# Antibody mutations against a DUF5348 domain-containing protein

The target is a DUF5348 domain-containing protein from Candidatus Hakubella thermalkaliphila.

Target sequence: MMREGVLRYDADLDRWCYDEGDARESLYCGEVIAVRITDHFLWGRVEMDRRRDWYCIFRGKNETVVTLRKGNWYPARMKD

Starting antibody Fv, numbered sequentially along each chain: VH: QVQLQQSGPELVKPGASVKISCKASGYNFTNSAISWVKQRPGEGPEWIGRIIPIVGLASSTGKFKDKATLTADKSSNTAYIHLSSLTSEDSAVYFCARWTNSNPLDYWGQGTTLTVSS VL: DIQMTQSPASLSASVGEAVTITCRLSENINSYLAWYQQKQGKSPQLLVYRNSNLAEGVPSRFSGSGSGTQFSLKINSLQPEDFGTYYCQHSSTRPYTFGGGTKLEIK

Predicted complex (target, then binder):
Amino acid sequence: MMREGVLRYDADLDRWCYDEGDARESLYCGEVIAVRITDHFLWGRVEMDRRRDWYCIFRGKNETVVTLRKGNWYPARMKD
Amino acid sequence: QVQLQQSGPELVKPGASVKISCKASGYNFTNSAISWVKQRPGEGPEWIGRIIPIVGLASSTGKFKDKATLTADKSSNTAYIHLSSLTSEDSAVYFCARWTNSNPLDYWGQGTTLTVSS
Amino acid sequence: DIQMTQSPASLSASVGEAVTITCRLSENINSYLAWYQQKQGKSPQLLVYRNSNLAEGVPSRFSGSGSGTQFSLKINSLQPEDFGTYYCQHSSTRPYTFGGGTKLEIK
Repeated sequence: MMREGVLRYDADLDRWCYDEGDARESLYCGEVIAVRITDHFLWGRVEMDRRRDWYCIFRGKNETVVTLRKGNWYPARMKD
Repeated sequence: QVQLQQSGPELVKPGASVKISCKASGYNFTNSAISWVKQRPGEGPEWIGRIIPIVGLASSTGKFKDKATLTADKSSNTAYIHLSSLTSEDSAVYFCARWTNSNPLDYWGQGTTLTVSS
Repeated sequence: DIQMTQSPASLSASVGEAVTITCRLSENINSYLAWYQQKQGKSPQLLVYRNSNLAEGVPSRFSGSGSGTQFSLKINSLQPEDFGTYYCQHSSTRPYTFGGGTKLEIK
């Protein structure tokens, strides 16, 4: 079952979360999420480096790495 | 400058519906949420719910679940609250307010007075 | 729902005095607490967010503090423009409730 929400930064926790309107859920490294960067959803995982910058690493022919910007809200989907 | 401009006052009869608008300017509307707050005369504010415009995802408290419908139009940077089956208990000032990752409710609209009178 | 008890409900003070307003919550929250000032007939304005951070343009005579279930707003050297009603609000879990308010009158 697919949930609709946004991937966004939570400033109080200094951590990225999945916000589905009714609830928000802290994300941890390795968690699988679909994210729309431009015009369609791609499956990937969230990861954090030693500088505490967060990335989404998308599956594909070559893994694509996108830095998550703290000011942006990204449309996202998660499985139950 | 961040601004939230609300539609003007409403005088309506019991049983009617009303739609209040909140037009945002001066920031990226899709990187935030808009919350709605009800305040009756002499009372404190009461949080109704919020809309996340980039995905059109709304949530509200159980008290307002069947009373209020929250929507947004990304092309016009406008949020709406639709209030149905109005009674005198719905007479209040309704505010929209911006919610961001850093600041809860940092900018507020000027308020829209709703009067439900027979 | 997180219950919020704000005290005092009203208070009078003279210009130059210090006042403290308290917000108690039924559940422990991290720092998801904000303070607002509302002048009669106007919308609320954010004073403090995440417990202790002053909003842009807010004078340094305002300060927020606390943790867990008890939070306070202090106003040092009260000025005439500080009269009005003050509200706390949490944003920990829905609903994001407000305190009942503290009406501050200048003597």

All structures and binding outcomes described here are computed, not measured.

## CDR-H2 beside target G21 and D22

The first candidate, heavy-chain S59Y, is a poorer predicted binder than its parent, the starting design, and is dropped. The CDR-H2 serine rests against target G21 and D22 and hydrogen-bonds to the G21 backbone. Tyrosine only grazes them, although heavy-chain R50 picks up a bond to that backbone. A short polar side chain probably fits this loop better than a long aromatic one.

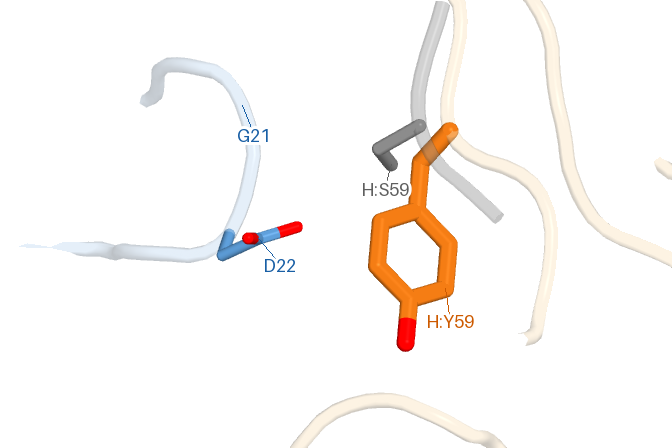
Heavy-chain S59Y beside target G21 and D22, with the old side chain in gray, the new one in orange and target residues in blue. Each close-up shows one of several predicted models, with close polar atoms joined by dashes; the text goes by what most predictions agree on, which may be fewer bonds.

## CDR-H3 and the surrounding loops

Heavy-chain I54P and N101V, together with light-chain S31Y, make the antibody much less likely to bind, by the model. In the parent, heavy-chain I54 lies against target W73 and P75, while light-chain S31 has no lasting contact. Heavy-chain N101, in CDR-H3, hydrogen-bonds to target R8 and W73 and the backbones of Y9 and K70. Valine has no polar group for such bonds, but the candidate yields no reliable pose, and no one mutation can be blamed.

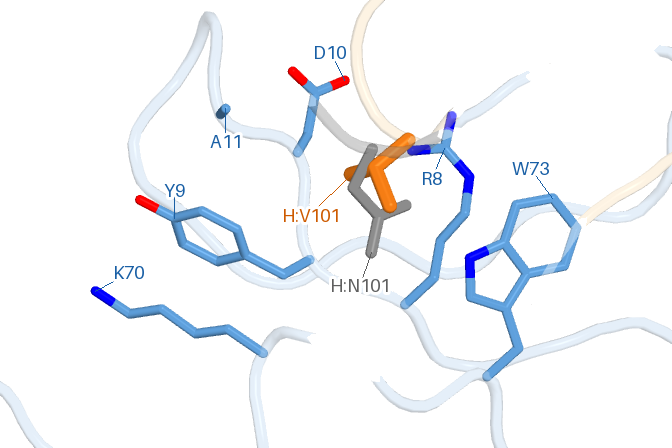
Heavy-chain N101V with target R8, Y9, D10, A11, K70 and W73.

The combination of heavy-chain S32M, I54A and N101Y is predicted to be very harmful. Methionine enlarges a CDR-H1 residue that only brushes target W73, alanine removes most of the side chain facing target P75, and tyrosine puts a ring where a compact amide sat. The model cannot place this antibody with confidence, so crowding and lost packing are only possible explanations.

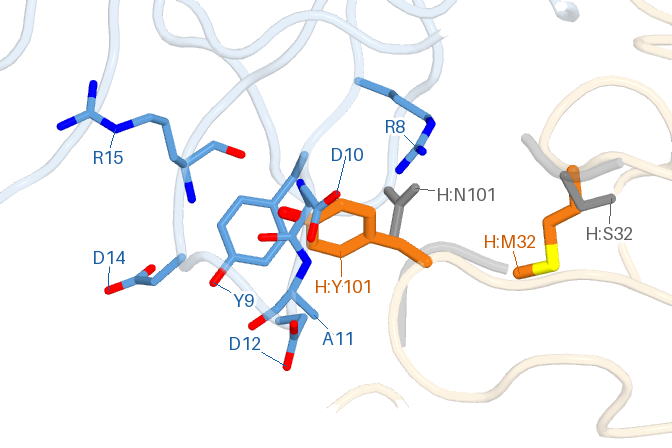
Heavy-chain N101Y and S32M, laid onto the parent's pose, with target R8, Y9, D10, A11, D12, D14 and R15.

Heavy-chain N31Y, S32I and N101D also give a far poorer predicted binder. The parent's heavy-chain N31 hydrogen-bonds to target N72 and the backbones of G71 and W73. Aspartate at heavy-chain 101 keeps asparagine's shape but loses its hydrogen-bond donor and brings negative charge near target D10 and D12. With no dependable pose, these effects cannot be separated from each other or from the bulkier isoleucine. The starting design remains the parent.

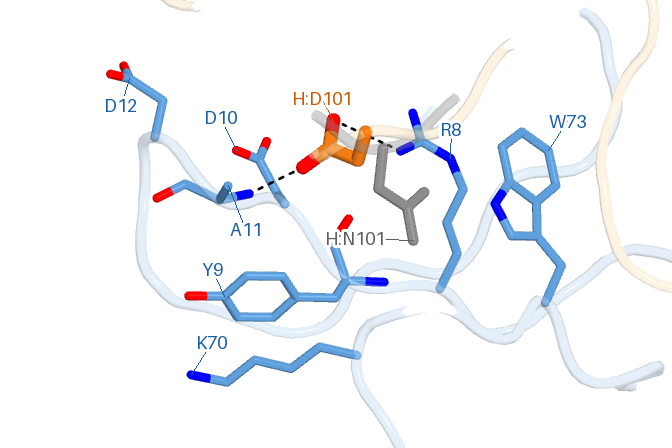
Heavy-chain N101D with target R8, Y9, D10, A11, D12, K70 and W73.

## CDR-H2 and the light-chain rim

Heavy-chain V55I is predicted to be harmless, with no clear gain. Valine packs against target V6 and P75, and isoleucine keeps both while reaching G5. Meanwhile, heavy-chain I54 loses its contact with target W73. This nonpolar patch on the target's strands seems to accept either branched side chain, and the parent is kept.

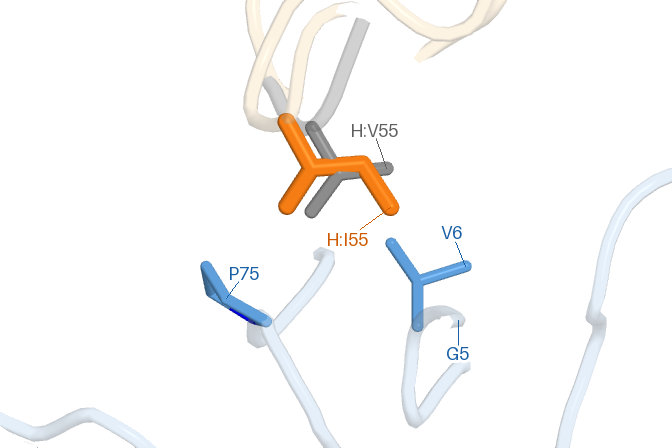
Heavy-chain V55I with target G5, V6 and P75.

With heavy-chain R50K, the antibody is about as likely to bind as before, by the model. Lysine preserves the salt bridge to target D19, touches G21 and avoids arginine's close approach to the like-charged target R8. Heavy-chain S59 gains a hydrogen bond to target D22, but the bonds from heavy-chain N101 to the target Y9 backbone and from light-chain R94 to the D22 backbone disappear. Gains and losses may cancel, and arginine stays.

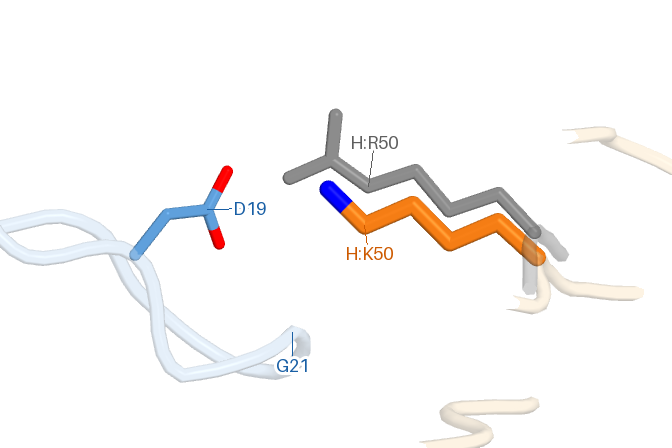
Heavy-chain R50K with target D19 and G21.

Light-chain S31H leaves predicted binding essentially unchanged. The CDR-L1 serine makes no consistent contact, and histidine just reaches target D12, while light-chain R94 loses its bond to the target D22 backbone. The position appears too peripheral for this change to matter, and it is not adopted.

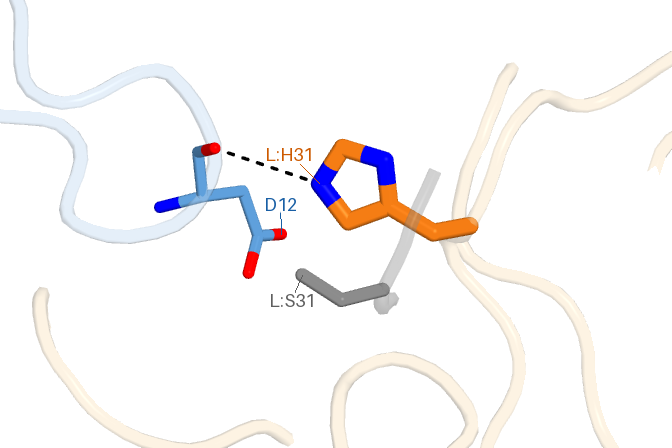
Light-chain S31H with target D12.

Shortening heavy-chain 54 through I54V is likewise predicted to be harmless. Valine gives up isoleucine's contact with target W73 but still packs against P75, and the bond from light-chain R94 to the target D22 backbone again goes. The W73 contact therefore looks dispensable at this position. With no advantage to valine, the parent is unchanged.

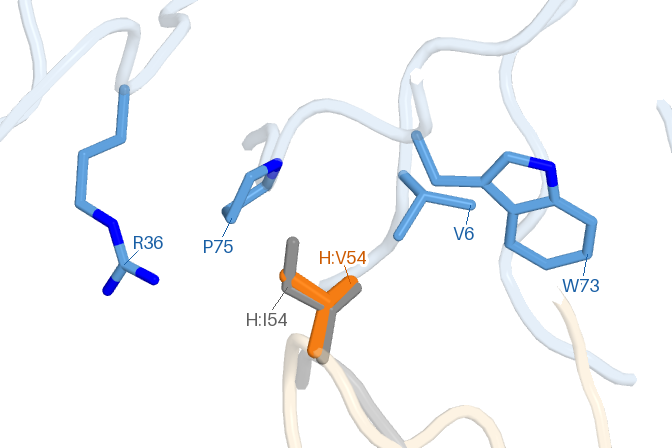
Heavy-chain I54V with target V6, R36, W73 and P75.

## Around target V6, W73 and P75

Heavy-chain V55I and W99Q, combined with light-chain S91Y, give a better predicted binder, which becomes the parent. Isoleucine again adds target G5 to its contacts with V6 and P75. In CDR-H3, the tryptophan that packed against target R8 and W73 gives way to a glutamine that only skims R8, D19 and W73. In CDR-L3, tyrosine sits lightly by target D12 and R24, where serine made a backbone hydrogen bond to R24.

Heavy-chain I54 and N101 also stop packing against target W73, so the contacts do not explain the gain. Since V55I alone was neutral, one or both of the other mutations probably contribute, but neither is tested separately.

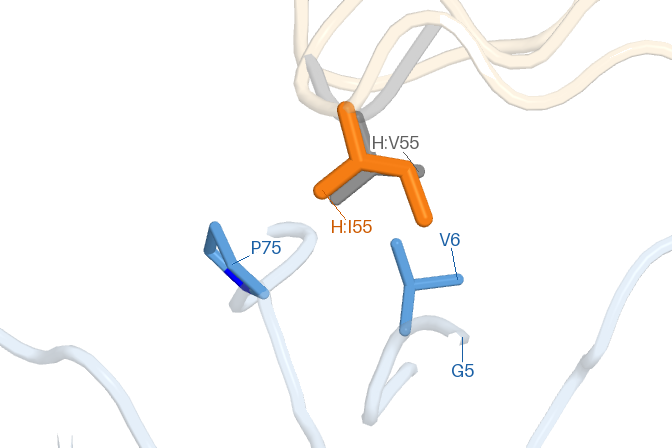
Heavy-chain V55I with target G5, V6 and P75.

On this new parent, heavy-chain A33V is predicted to be very harmful. Both side chains pack against target W73 from CDR-H1, but with valine the whole pose shifts. Heavy-chain N31 loses its packing against target G71 and a backbone hydrogen bond to W73, while CDR-H2 makes new contacts with target E4 and E20. There is probably too little room beside the tryptophan for a branched side chain, so alanine is retained.

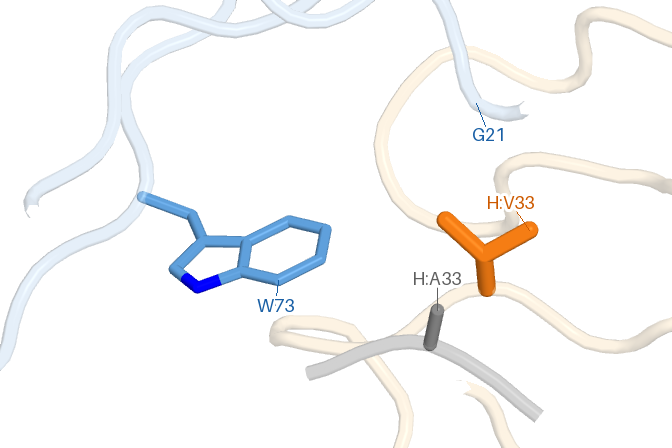
Heavy-chain A33V with target G21 and W73.

Heavy-chain I55W produces a far poorer predicted binder and is discarded. Tryptophan keeps target G5 and P75 and spreads to E4, F41 and R77, but no longer packs against V6. Covering more surface does not help here, perhaps because a broad, rigid ring fits the patch less closely than isoleucine does.

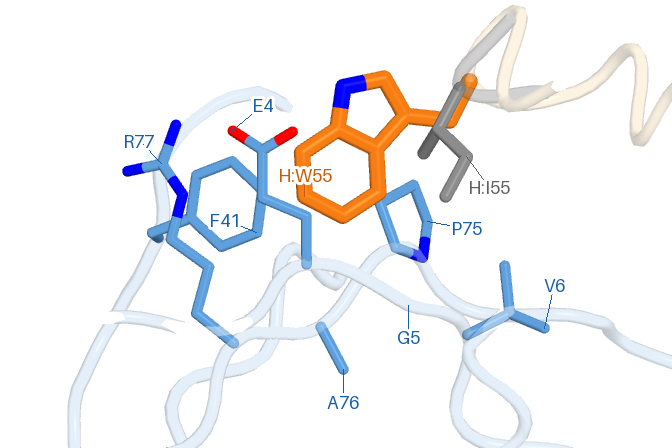
Heavy-chain I55W with target E4, G5, V6, F41, P75, A76 and R77.

The heavy-chain I54P candidate is much less likely to bind, by the model. Isoleucine's packing against target P75 dwindles to glancing contacts with V6, R36 and P75, and a new contact between light-chain Y32 and target L13 does not compensate. Because valine was tolerated, the trouble may lie in proline's ring, which restricts the loop backbone and removes its amide hydrogen. This mutation could also have contributed to the earlier loss when it accompanied heavy-chain N101V.

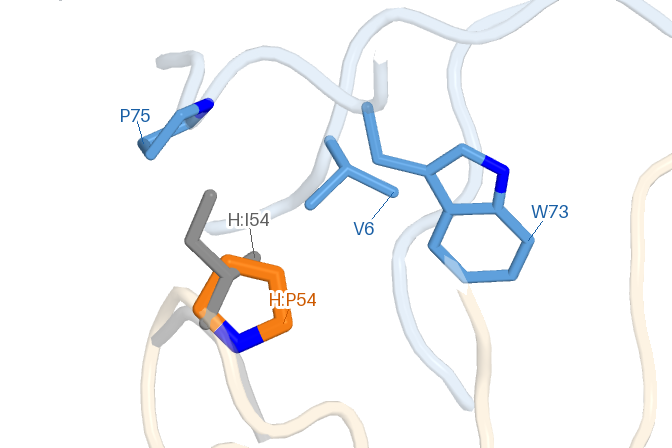
Heavy-chain I54P with target V6, W73 and P75.

Heavy-chain I55Y is predicted to be harmful, though less so than tryptophan. Tyrosine keeps all of isoleucine's partners, adds packing against target E4 and F41, and hydrogen-bonds to E4 and R77. Neighbouring heavy-chain I54 and L57 gain contacts too, so the contacts alone do not account for the loss. Both aromatics fare worse than isoleucine, suggesting a preference for a compact aliphatic side chain, and the parent stands.

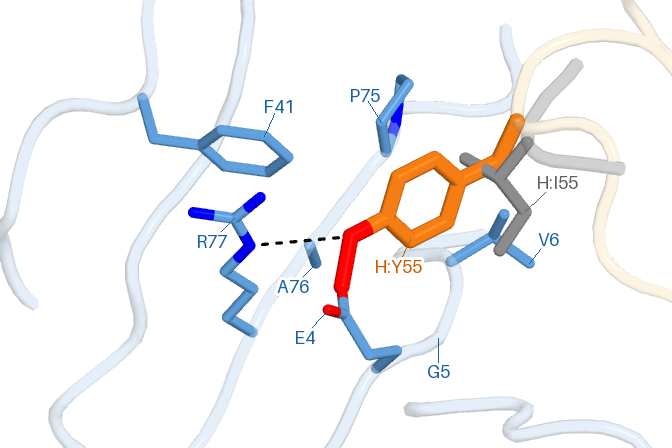
Heavy-chain I55Y with target E4, G5, V6, F41, P75, A76 and R77.

Changing only heavy-chain 101, with N101L, gives a much poorer predicted binder. In this parent, asparagine packs against target Y9, hydrogen-bonds to W73 and the K70 backbone, and pairs backbone to backbone with A11. Leucine is similar in size but loses these bonds and makes only faint contact. The site appears to need the polar amide, which may also help explain the earlier combinations that replaced it. Asparagine stays.

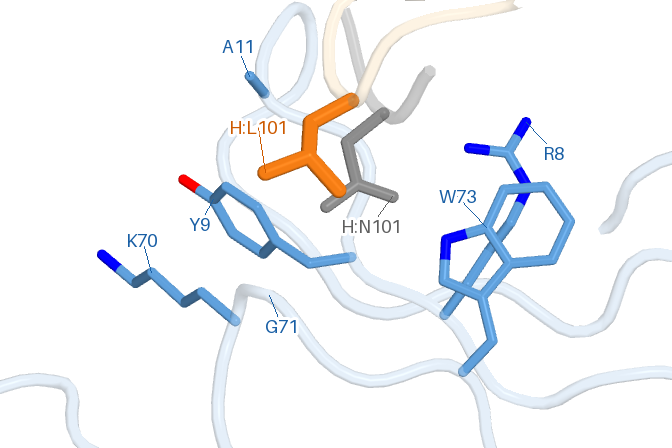
Heavy-chain N101L with target R8, Y9, A11, K70, G71 and W73.

Heavy-chain A33G is predicted to be harmless but offers no improvement, so it is not carried forward. Without the methyl group, contact with target W73 becomes slight. Set beside the valine result, this suggests that leaving room for the tryptophan matters more here than packing against it.

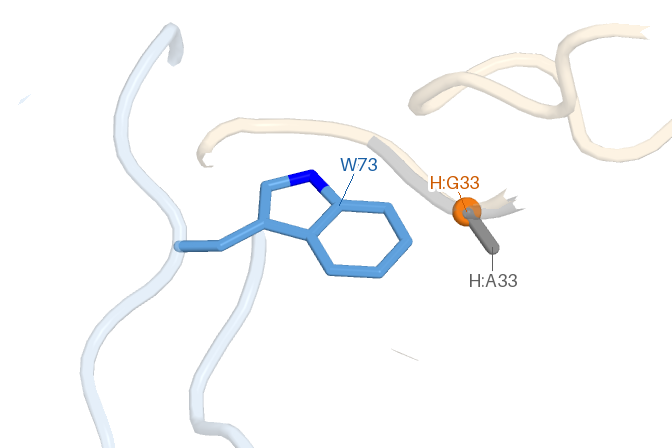
Heavy-chain A33G with target W73.

## The target A11 loop and the CDR-H2 centre

Heavy-chain S102Y is predicted to be helpful, and this candidate becomes the parent. The CDR-H3 serine only brushes target A11 and D12, whereas tyrosine packs against A11. The ring plausibly adds nonpolar contact at a spot that serine left mostly uncovered, right beside the hydrogen bonds of heavy-chain N101.

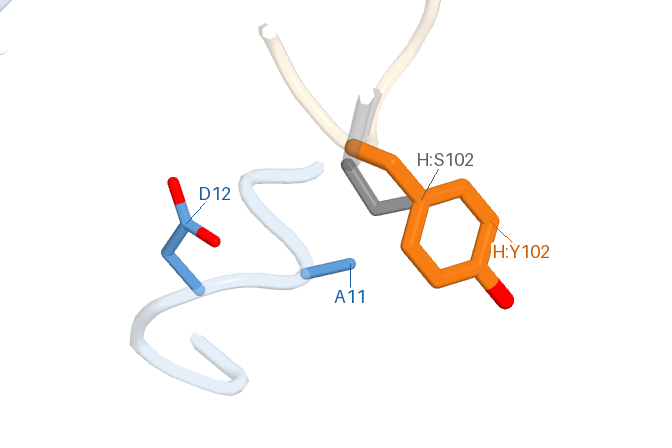
Heavy-chain S102Y with target A11 and D12.

Heavy-chain I52L with light-chain I29V and T93V makes binding far less likely, by the model, and the parent is kept. Leucine packs against target V6 and W73 as isoleucine does, and neither light-chain position holds a steady target contact before or after. Elsewhere, heavy-chain N103 loses hydrogen bonds to target R8 and D10, and heavy-chain S59 stops packing against G21, despite added packing on target W73 and Y9. Altered loop shapes may be responsible, but the three mutations cannot be judged individually.

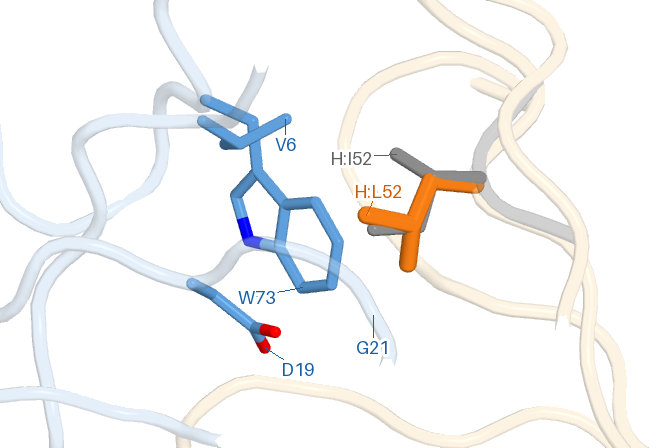
Heavy-chain I52L with target V6, D19, G21 and W73.

## The whole interface

The best design carries heavy-chain V55I, W99Q and S102Y and light-chain S91Y. It is a better predicted binder than the start, and its interface is modelled with confidence.

Final sequence: VH: QVQLQQSGPELVKPGASVKISCKASGYNFTNSAISWVKQRPGEGPEWIGRIIPIIGLASSTGKFKDKATLTADKSSNTAYIHLSSLTSEDSAVYFCARQTNYNPLDYWGQGTTLTVSS VL: DIQMTQSPASLSASVGEAVTITCRLSENINSYLAWYQQKQGKSPQLLVYRNSNLAEGVPSRFSGSGSGTQFSLKINSLQPEDFGTYYCQHYSTRPYTFGGGTKLEIK

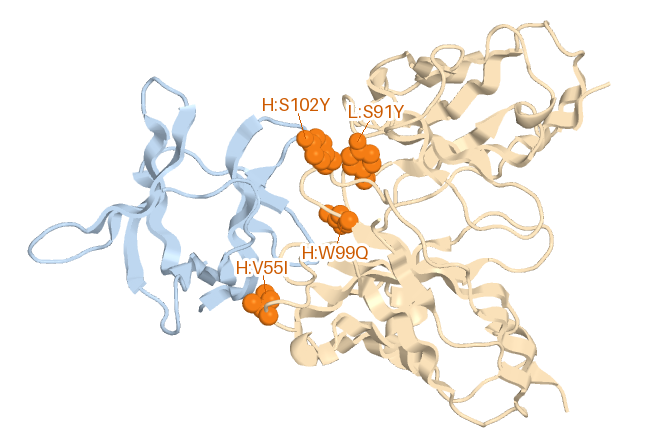
The final complex, with the target in pale blue, the antibody in pale orange and side chains that differ from the start as orange spheres.

The predictions favor a polar centre in CDR-H3. Heavy-chain N101 bonds to target A11, K70 and W73, and heavy-chain N103 to target R8, D10 and D12, with tyrosine preferred over serine at heavy-chain 102, against target A11. Heavy-chain N31 holds target G71 through W73, although it is never changed alone.

Against target V6, W73 and P75, the model favors compact nonpolar side chains: isoleucine or valine at heavy-chain 54 and 55, and alanine or glycine at heavy-chain 33. Isoleucine is the safer choice at heavy-chain 52. Facing target D19 through D22, either arginine or lysine at heavy-chain 50 supplies a salt bridge, and serine suits heavy-chain 59. Light-chain R50 and R94 add salt bridges to target D12 and D19, respectively, but are untested. Heavy-chain Q99 and light-chain Y91 are supported only as a pair alongside heavy-chain I55.

The predictions argue against valine at heavy-chain 33, proline at 54, aromatics at 55, tyrosine at 59 and replacing the asparagine at 101. Throughout, they favor side chains that fit the available space and preserve the hydrogen bonds over those that merely touch more of the target.